User: The target is an FMN-dependent NADH-azoreductase from Eubacteriales.

Target sequence: MNANTVKEECSSDRKLLLVFFGSPHKNGTSAKLLTAFLEPFYGNAEIRIINAYEQNIAPCLGCNLCASEQTCSQRDFDELDLLIRRADAIVVATPVYNLGFPAPLKAIIDRTQRYYAARFSLGISKPIEKHKTAVLLVTCGSPASEDADVLYRQLKRVFSVTNTALKGMAVWADTDALGGHSTFANARKAAQDLALAILCEMCYHKM

Starting minibinder: MVYFDEDDNEEESEEERELKRLFIRMLRALLEKIEKVRENGGSGGKTEEKLEKLYKAIRALIAWYPEMRRRLRQR

Here is the predicted structure of the unmutated complex.
Amino acid sequence: MNANTVKEECSSDRKLLLVFFGSPHKNGTSAKLLTAFLEPFYGNAEIRIINAYEQNIAPCLGCNLCASEQTCSQRDFDELDLLIRRADAIVVATPVYNLGFPAPLKAIIDRTQRYYAARFSLGISKPIEKHKTAVLLVTCGSPASEDADVLYRQLKRVFSVTNTALKGMAVWADTDALGGHSTFANARKAAQDLALAILCEMCYHKM
Amino acid sequence: MVYFDEDDNEEESEEERELKRLFIRMLRALLEKIEKVRENGGSGGKTEEKLEKLYKAIRALIAWYPEMRRRLRQR
């Protein structure tokens, strides 16, 4: 074995897939859909999963410091800021709670206000320079999936200030239905098709 | 307007779109094989060995695609 050859191959950059997981249930329907999405990435990308219910990210204080400086008055977001800047792709996996994101995930989303302020108050055209793509994986108990469209529209606006193109969503609806997981097969296929699209996009953006 | 996408505004050629479709089709086939191995296999070492080979094929495709796309764009 040649140590120099192994070093060169092992030193190649791996792409980062950043996951925001918004469910309080580590083994629920959102987790199951995310697991299916992640299948083609294992061993092929670095996967960082941010569990919103475990991160203890405080809500935005509305203090407006980010309108005067590229910073936040709260330090708890610093690691997420670095991850967002480094990520090659983002996936958000979440249930729908009252036509919205669960509160801990919404708190994280609201902290992207610093990028909005950098662009529109500080005049910085690209607060996040690295372009990336994203998808949304949504679960809801009812058969109607129209609530997922509300989440998608909100997220698309959020990603516009993080240089992130939201490419689509997969919805696992009717998860409360009698018969268990009879609707999962279609949702799994949709999530995996999105995963393949994300893989393709990640190949355009080498380090 | 498209300031957030790419600095280059060049459209993909038909050859690039065909390469992308081929790449996606090959990845989908590998994913389907992974699912079949997981459905048919137990927790044995042979199942893990088959999965490892399929993941290696995915990695090879991921390395192959950007190189081929790069060659098409240099023409």

All structures and effects on binding here are computed, with no experimental testing.

Binder Leu31 rests against target Glu39, Pro40 and Leu196, and binder Arg38 pairs with that glutamate. Would alanine in place of Leu31 and lysine in place of Arg38 loosen the grip?

Model: Yes, the predicted grip loosens greatly. No reliable bound arrangement emerges, so neither change can be singled out, though alanine may leave a hydrophobic gap. The starting design remains the baseline.

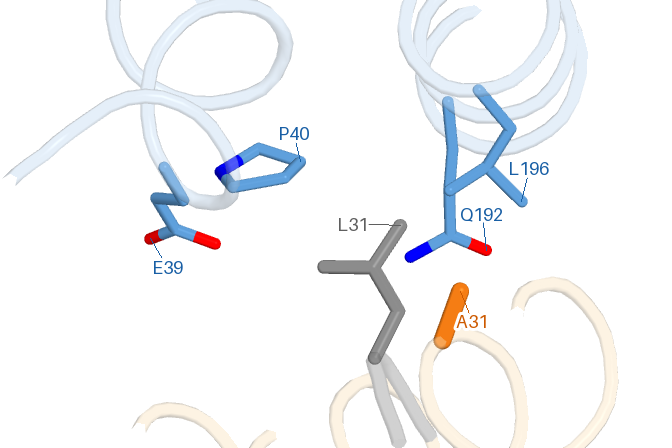
Alanine (orange) in place of binder Leu31 (gray), with target Glu39, Pro40, Gln192 and Leu196 (blue). In every panel, a dashed line is a polar contact in that particular model; the text counts only contacts that most of the models share.

User: Binder Asp5 grazes target His131 and Ala165, while binder Tyr55 touches target Tyr42 and hydrogen-bonds to target Glu39. Do leucine in place of Asp5 and lysine in place of Tyr55 make a stronger binder?

Model: No, it is predicted to be far weaker, so the baseline stands. Its placement is uncertain, leaving no contacts to explain the loss.

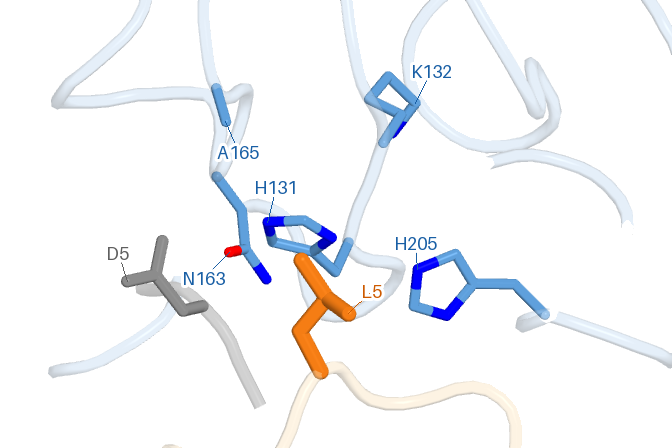
Leucine in place of Asp5, overlaid on the baseline near target His131 and Ala165.

User: Binder Phe4 makes a backbone hydrogen bond with target His131. Does tyrosine in place of Phe4, with alanine again in place of Leu31, leave binding unchanged?

Model: No, predicted binding falls sharply, with no dependable placement, and both changes are dropped. Two poor candidates share Ala31, which suggests, without proving, that the leucine matters.

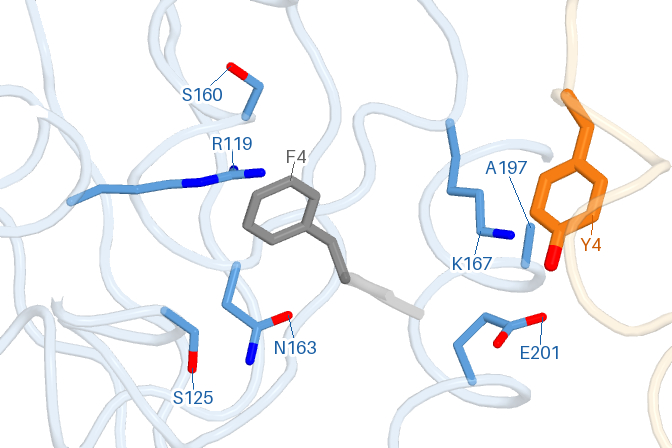
Tyrosine in place of Phe4, overlaid on the baseline near target Arg119, Ser160 and Asn163.

User: Binder Val2 has no steady partner, while binder Glu35 pairs with target Arg188 and hydrogen-bonds to target Gln192. How do leucine in place of Val2 and asparagine in place of Glu35 affect recognition?

Model: Predicted recognition improves greatly, making this the baseline. Leu2 reaches target Leu194. Asn35 lies against target Arg188 and keeps the Gln192 bond, while the binder's own Glu39 takes over the salt bridge. This polar arrangement may fit better, though neither change is tested alone.

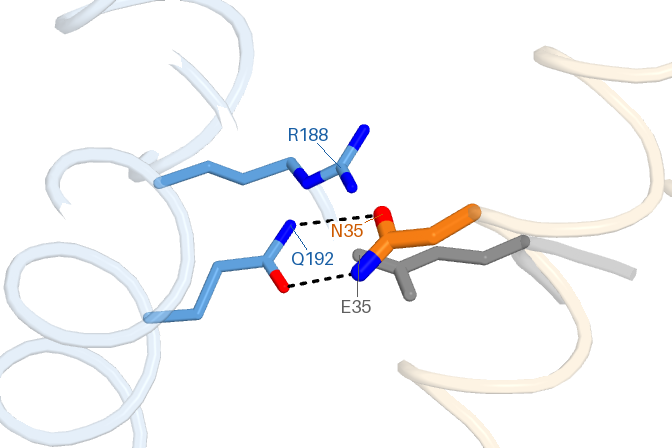
Asparagine in place of Glu35, with target Arg188 and Gln192.

User: Binder Leu2 touches target Leu194, and binder Tyr65 meets target Cys200 and Cys203. Would methionine in place of Leu2 and phenylalanine in place of Tyr65 cost grip?

Model: No, the modelled grip is about the same, and the baseline stays. Met2 finds no steady partner, while Phe65 keeps both cysteine contacts, suggesting the tyrosine hydroxyl is dispensable.

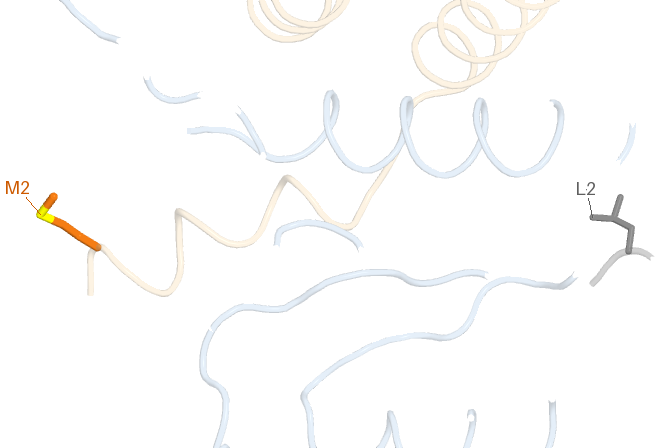
Methionine in place of Leu2, with the baseline overlaid and no target residue nearby.

User: Binder Leu27 sits against target Leu196, and binder Arg69 against target Tyr204. Is a candidate with glycine in place of Leu27 and methionine in place of Arg69 stronger?

Model: Yes, it is predicted to be stronger and becomes the baseline. Met69 keeps the Tyr204 contact, perhaps suiting the ring through its nonpolar chain. Gly27 only brushes Leu196, but binder Phe23 now reaches that leucine, possibly using the freed space. Binder Lys20 also gains a salt bridge to target Glu201. Either change could be responsible.

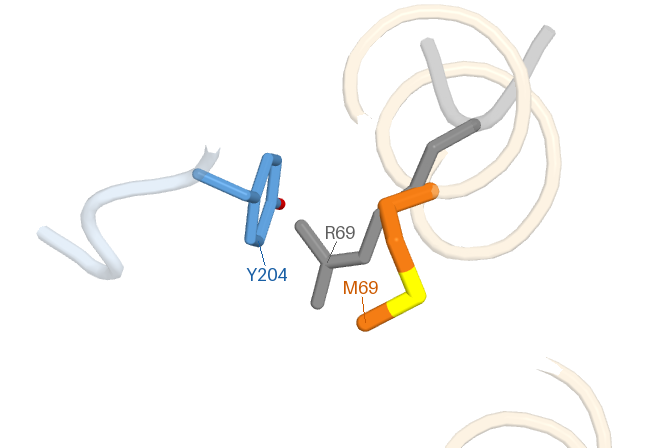
Methionine in place of Arg69, with target Tyr204.

User: Binder Leu2 contacts target Leu194, and Glu10, in a binder loop, skims target Lys206. Do isoleucine in place of Leu2 and arginine in place of Glu10 leave binding unchanged?

Model: Yes, computed binding is essentially unchanged, so neither is kept. The binder shifts, Ile2 lacks a steady contact, and Arg10 hydrogen-bonds to target Tyr204. Gains and losses may cancel.

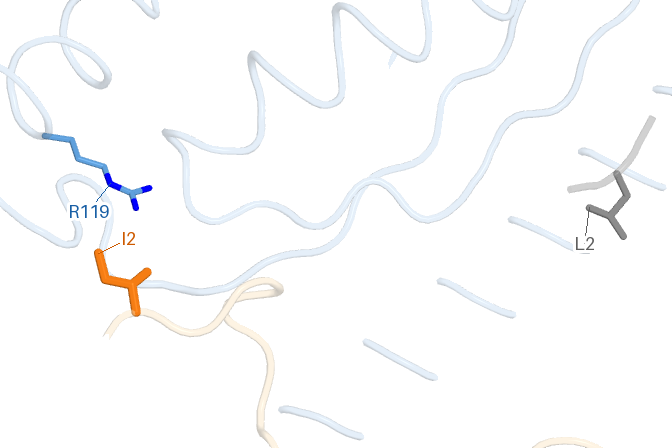
Isoleucine in place of Leu2, with the baseline overlaid, near target Arg119.

User: Binder Glu39 pairs with target Arg188, and binder Ile62 touches target Asn44 and Leu199. What do aspartate in place of Glu39 and valine in place of Ile62 do to recognition?

Model: Modelled recognition improves, and both join the baseline. Asp39 keeps the salt bridge, Val62 adds target Cys203 to its contacts, and binder Ile58 and Arg59 reach target Pro40 and Gly43, respectively. The shorter side chains may together let the helices settle better.

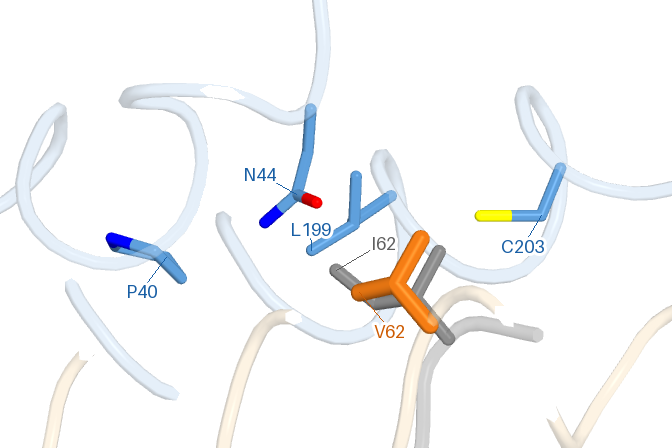
Valine in place of Ile62, with target Pro40, Asn44, Leu199 and Cys203.

User: Binder Ile24 meets target Leu196, and binder Tyr65 now lies against target Cys200 and Tyr204. Would leucine in place of Ile24 and phenylalanine in place of Tyr65 weaken the grip?

Model: No, the expected grip is similar, and the baseline holds. Both replacements keep those partners, probably because their size and character change little.

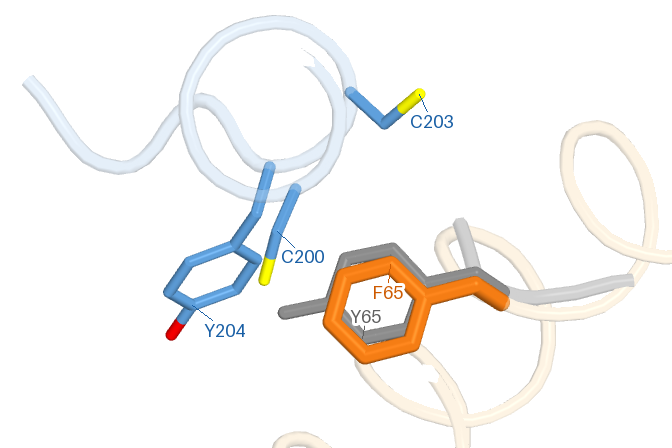
Phenylalanine in place of Tyr65, with target Cys200, Cys203 and Tyr204.

User: Binder Met1 and Ala63 have no lasting target contacts. Do glutamine in place of Met1 and arginine in place of Ala63 strengthen binding?

Model: No, this candidate is predicted to bind about as well and is set aside. The binder shifts, its Tyr3 meeting target Arg119 and Gln1 grazing it, apparently to little benefit. Arg63 finds no partner.

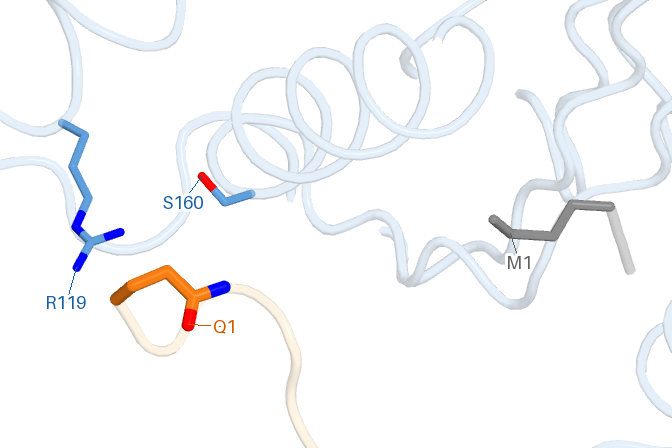
Glutamine in place of Met1, with the baseline overlaid, near target Arg119 and Ser160.

User: Binder Leu51 also lacks a steady target contact. Does isoleucine in place of Leu51, with glutamine in place of Met1, leave binding unchanged?

Model: Yes, predicted binding hardly moves, likely because neither new residue engages the target. The baseline stays.

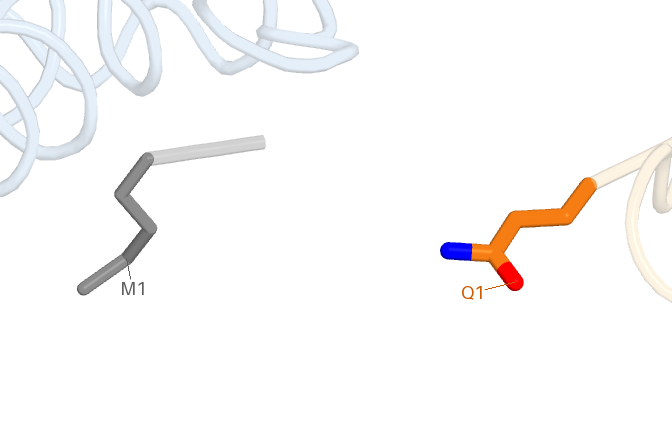
Glutamine in place of Met1, with the baseline overlaid and no target residue in range.

User: Binder Leu31 now touches target Pro40, Gln192 and Leu196, while binder Asn35 contacts target Arg188 and Gln192. Could you explain how methionine in place of Leu31 and arginine in place of Asn35 affect recognition?

Model: Predicted recognition suffers badly, so both are dropped. The binder shifts, and Met31 trades target Leu196 for target Glu39. Arg35 loses the Gln192 bond and puts positive charge beside target Arg188, whose salt bridge to binder Asp39 disappears. Repulsion and poorer packing may both contribute.

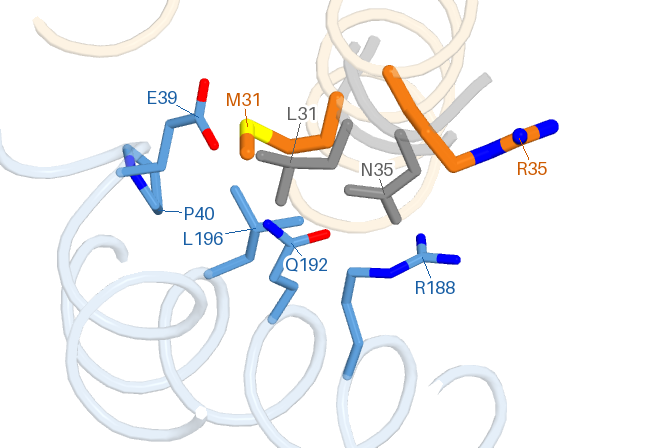
Methionine and arginine in place of Leu31 and Asn35, with target Glu39, Pro40, Arg188, Gln192 and Leu196.

User: Binder Tyr55 hydrogen-bonds to target Glu39, and binder Ile24 touches target Leu196. Would arginine in place of Tyr55 and leucine in place of Ile24 loosen the grip?

Model: No, the computed grip stays about level, and the baseline remains. Leu24 keeps its partner, and Arg55 forms a salt bridge with target Glu39, plausibly making up for the hydrogen bond. Positive charge here therefore seems insufficient to explain the earlier Lys55 result.

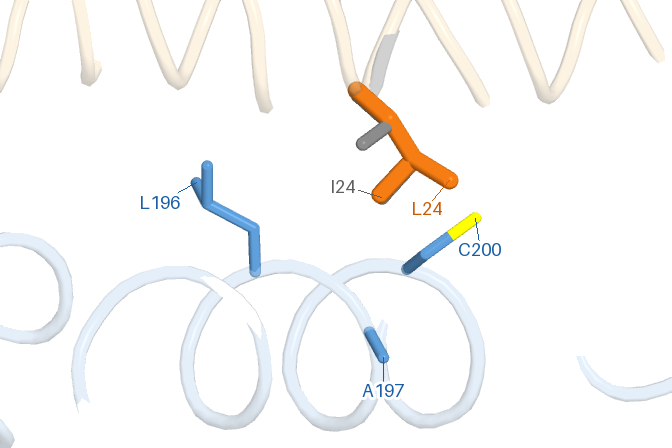
Leucine in place of Ile24, with target Leu196, Ala197 and Cys200.

User: Binder Phe4 now has no steady partner, and binder Arg59 rests on target Gly43. Do aspartate in place of Phe4 and threonine in place of Arg59 give a stronger binder?

Model: No, predicted strength is similar, so neither carries forward. The binder shifts, Asp4 stays unengaged, and Thr59 hydrogen-bonds to target Asn44, perhaps an even trade along that loop.

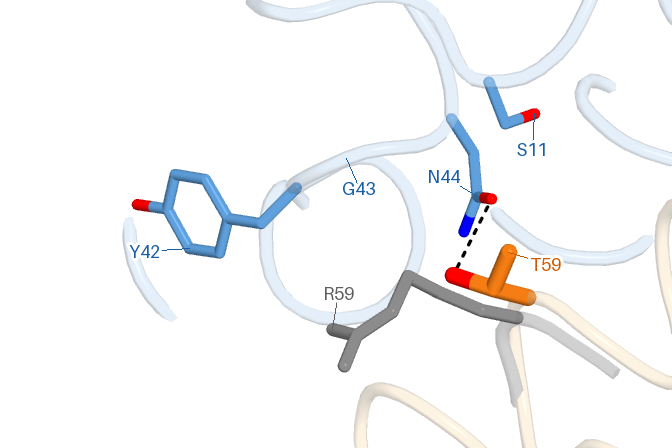
Threonine in place of Arg59, with target Tyr42, Gly43 and Asn44.

User: Binder Phe23 spans target Leu196, Leu199 and Cys200, while binder Glu32 brushes target Lys189. Do isoleucine in place of Phe23 and threonine in place of Glu32 leave binding unchanged?

Model: No, modelled binding drops steeply, and the baseline stands. Ile23 retains only Cys200, Thr32 has no steady partner, and binder Val62 loses target Cys203. Isoleucine probably cannot cover the patch as the ring does, though Thr32 may contribute.

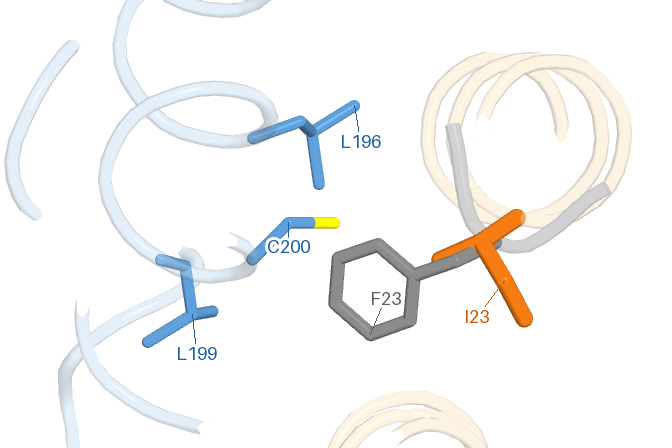
Isoleucine in place of Phe23, with target Leu196, Leu199 and Cys200.

User: Which design is best overall, and what does this target want?

Model: The best carries Leu2, Gly27, Asn35, Asp39, Val62 and Met69, and is predicted to bind far better than the start, with a confidently modelled interface.

Its sequence: MLYFDEDDNEEESEEERELKRLFIRMGRALLEKINKVRDNGGSGGKTEEKLEKLYKAIRALVAWYPEMMRRLRQR

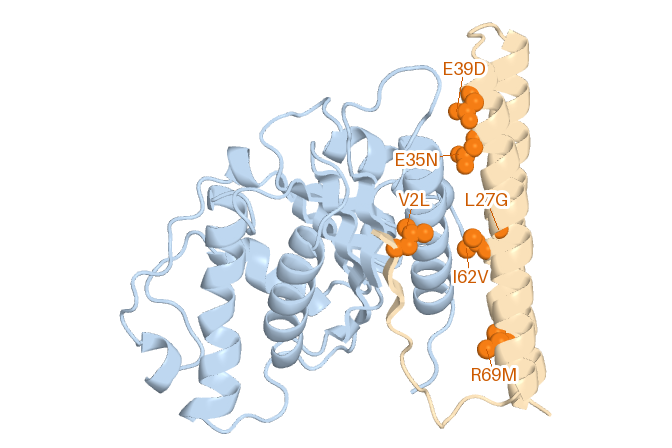
The final complex, with the target pale blue, the binder pale orange and changed side chains as orange spheres.

The predictions favor hydrophobic cover along the target helix bearing Leu196, Leu199, Cys200 and Cys203, and on neighboring Tyr204. On the binder, that means aromatic rings at 23 and 65, leucine at 31, isoleucine or leucine at 24, compact valine at 62, and methionine at 69 alongside glycine at 27.

Around this core they favor matched polar partners: neutral binder Asn35 for target Gln192, an acid at binder 39 for target Arg188, and tyrosine or arginine at binder 55 for target Glu39. Binder Lys20, Arg28 and Arg38 pair with target Glu201, Asp193 and Glu39, respectively.

Because the changes come in pairs, individual roles are inferred, but the predictions argue against shrinking binder Leu31, removing the ring at binder 23, or placing positive charge beside target Arg188.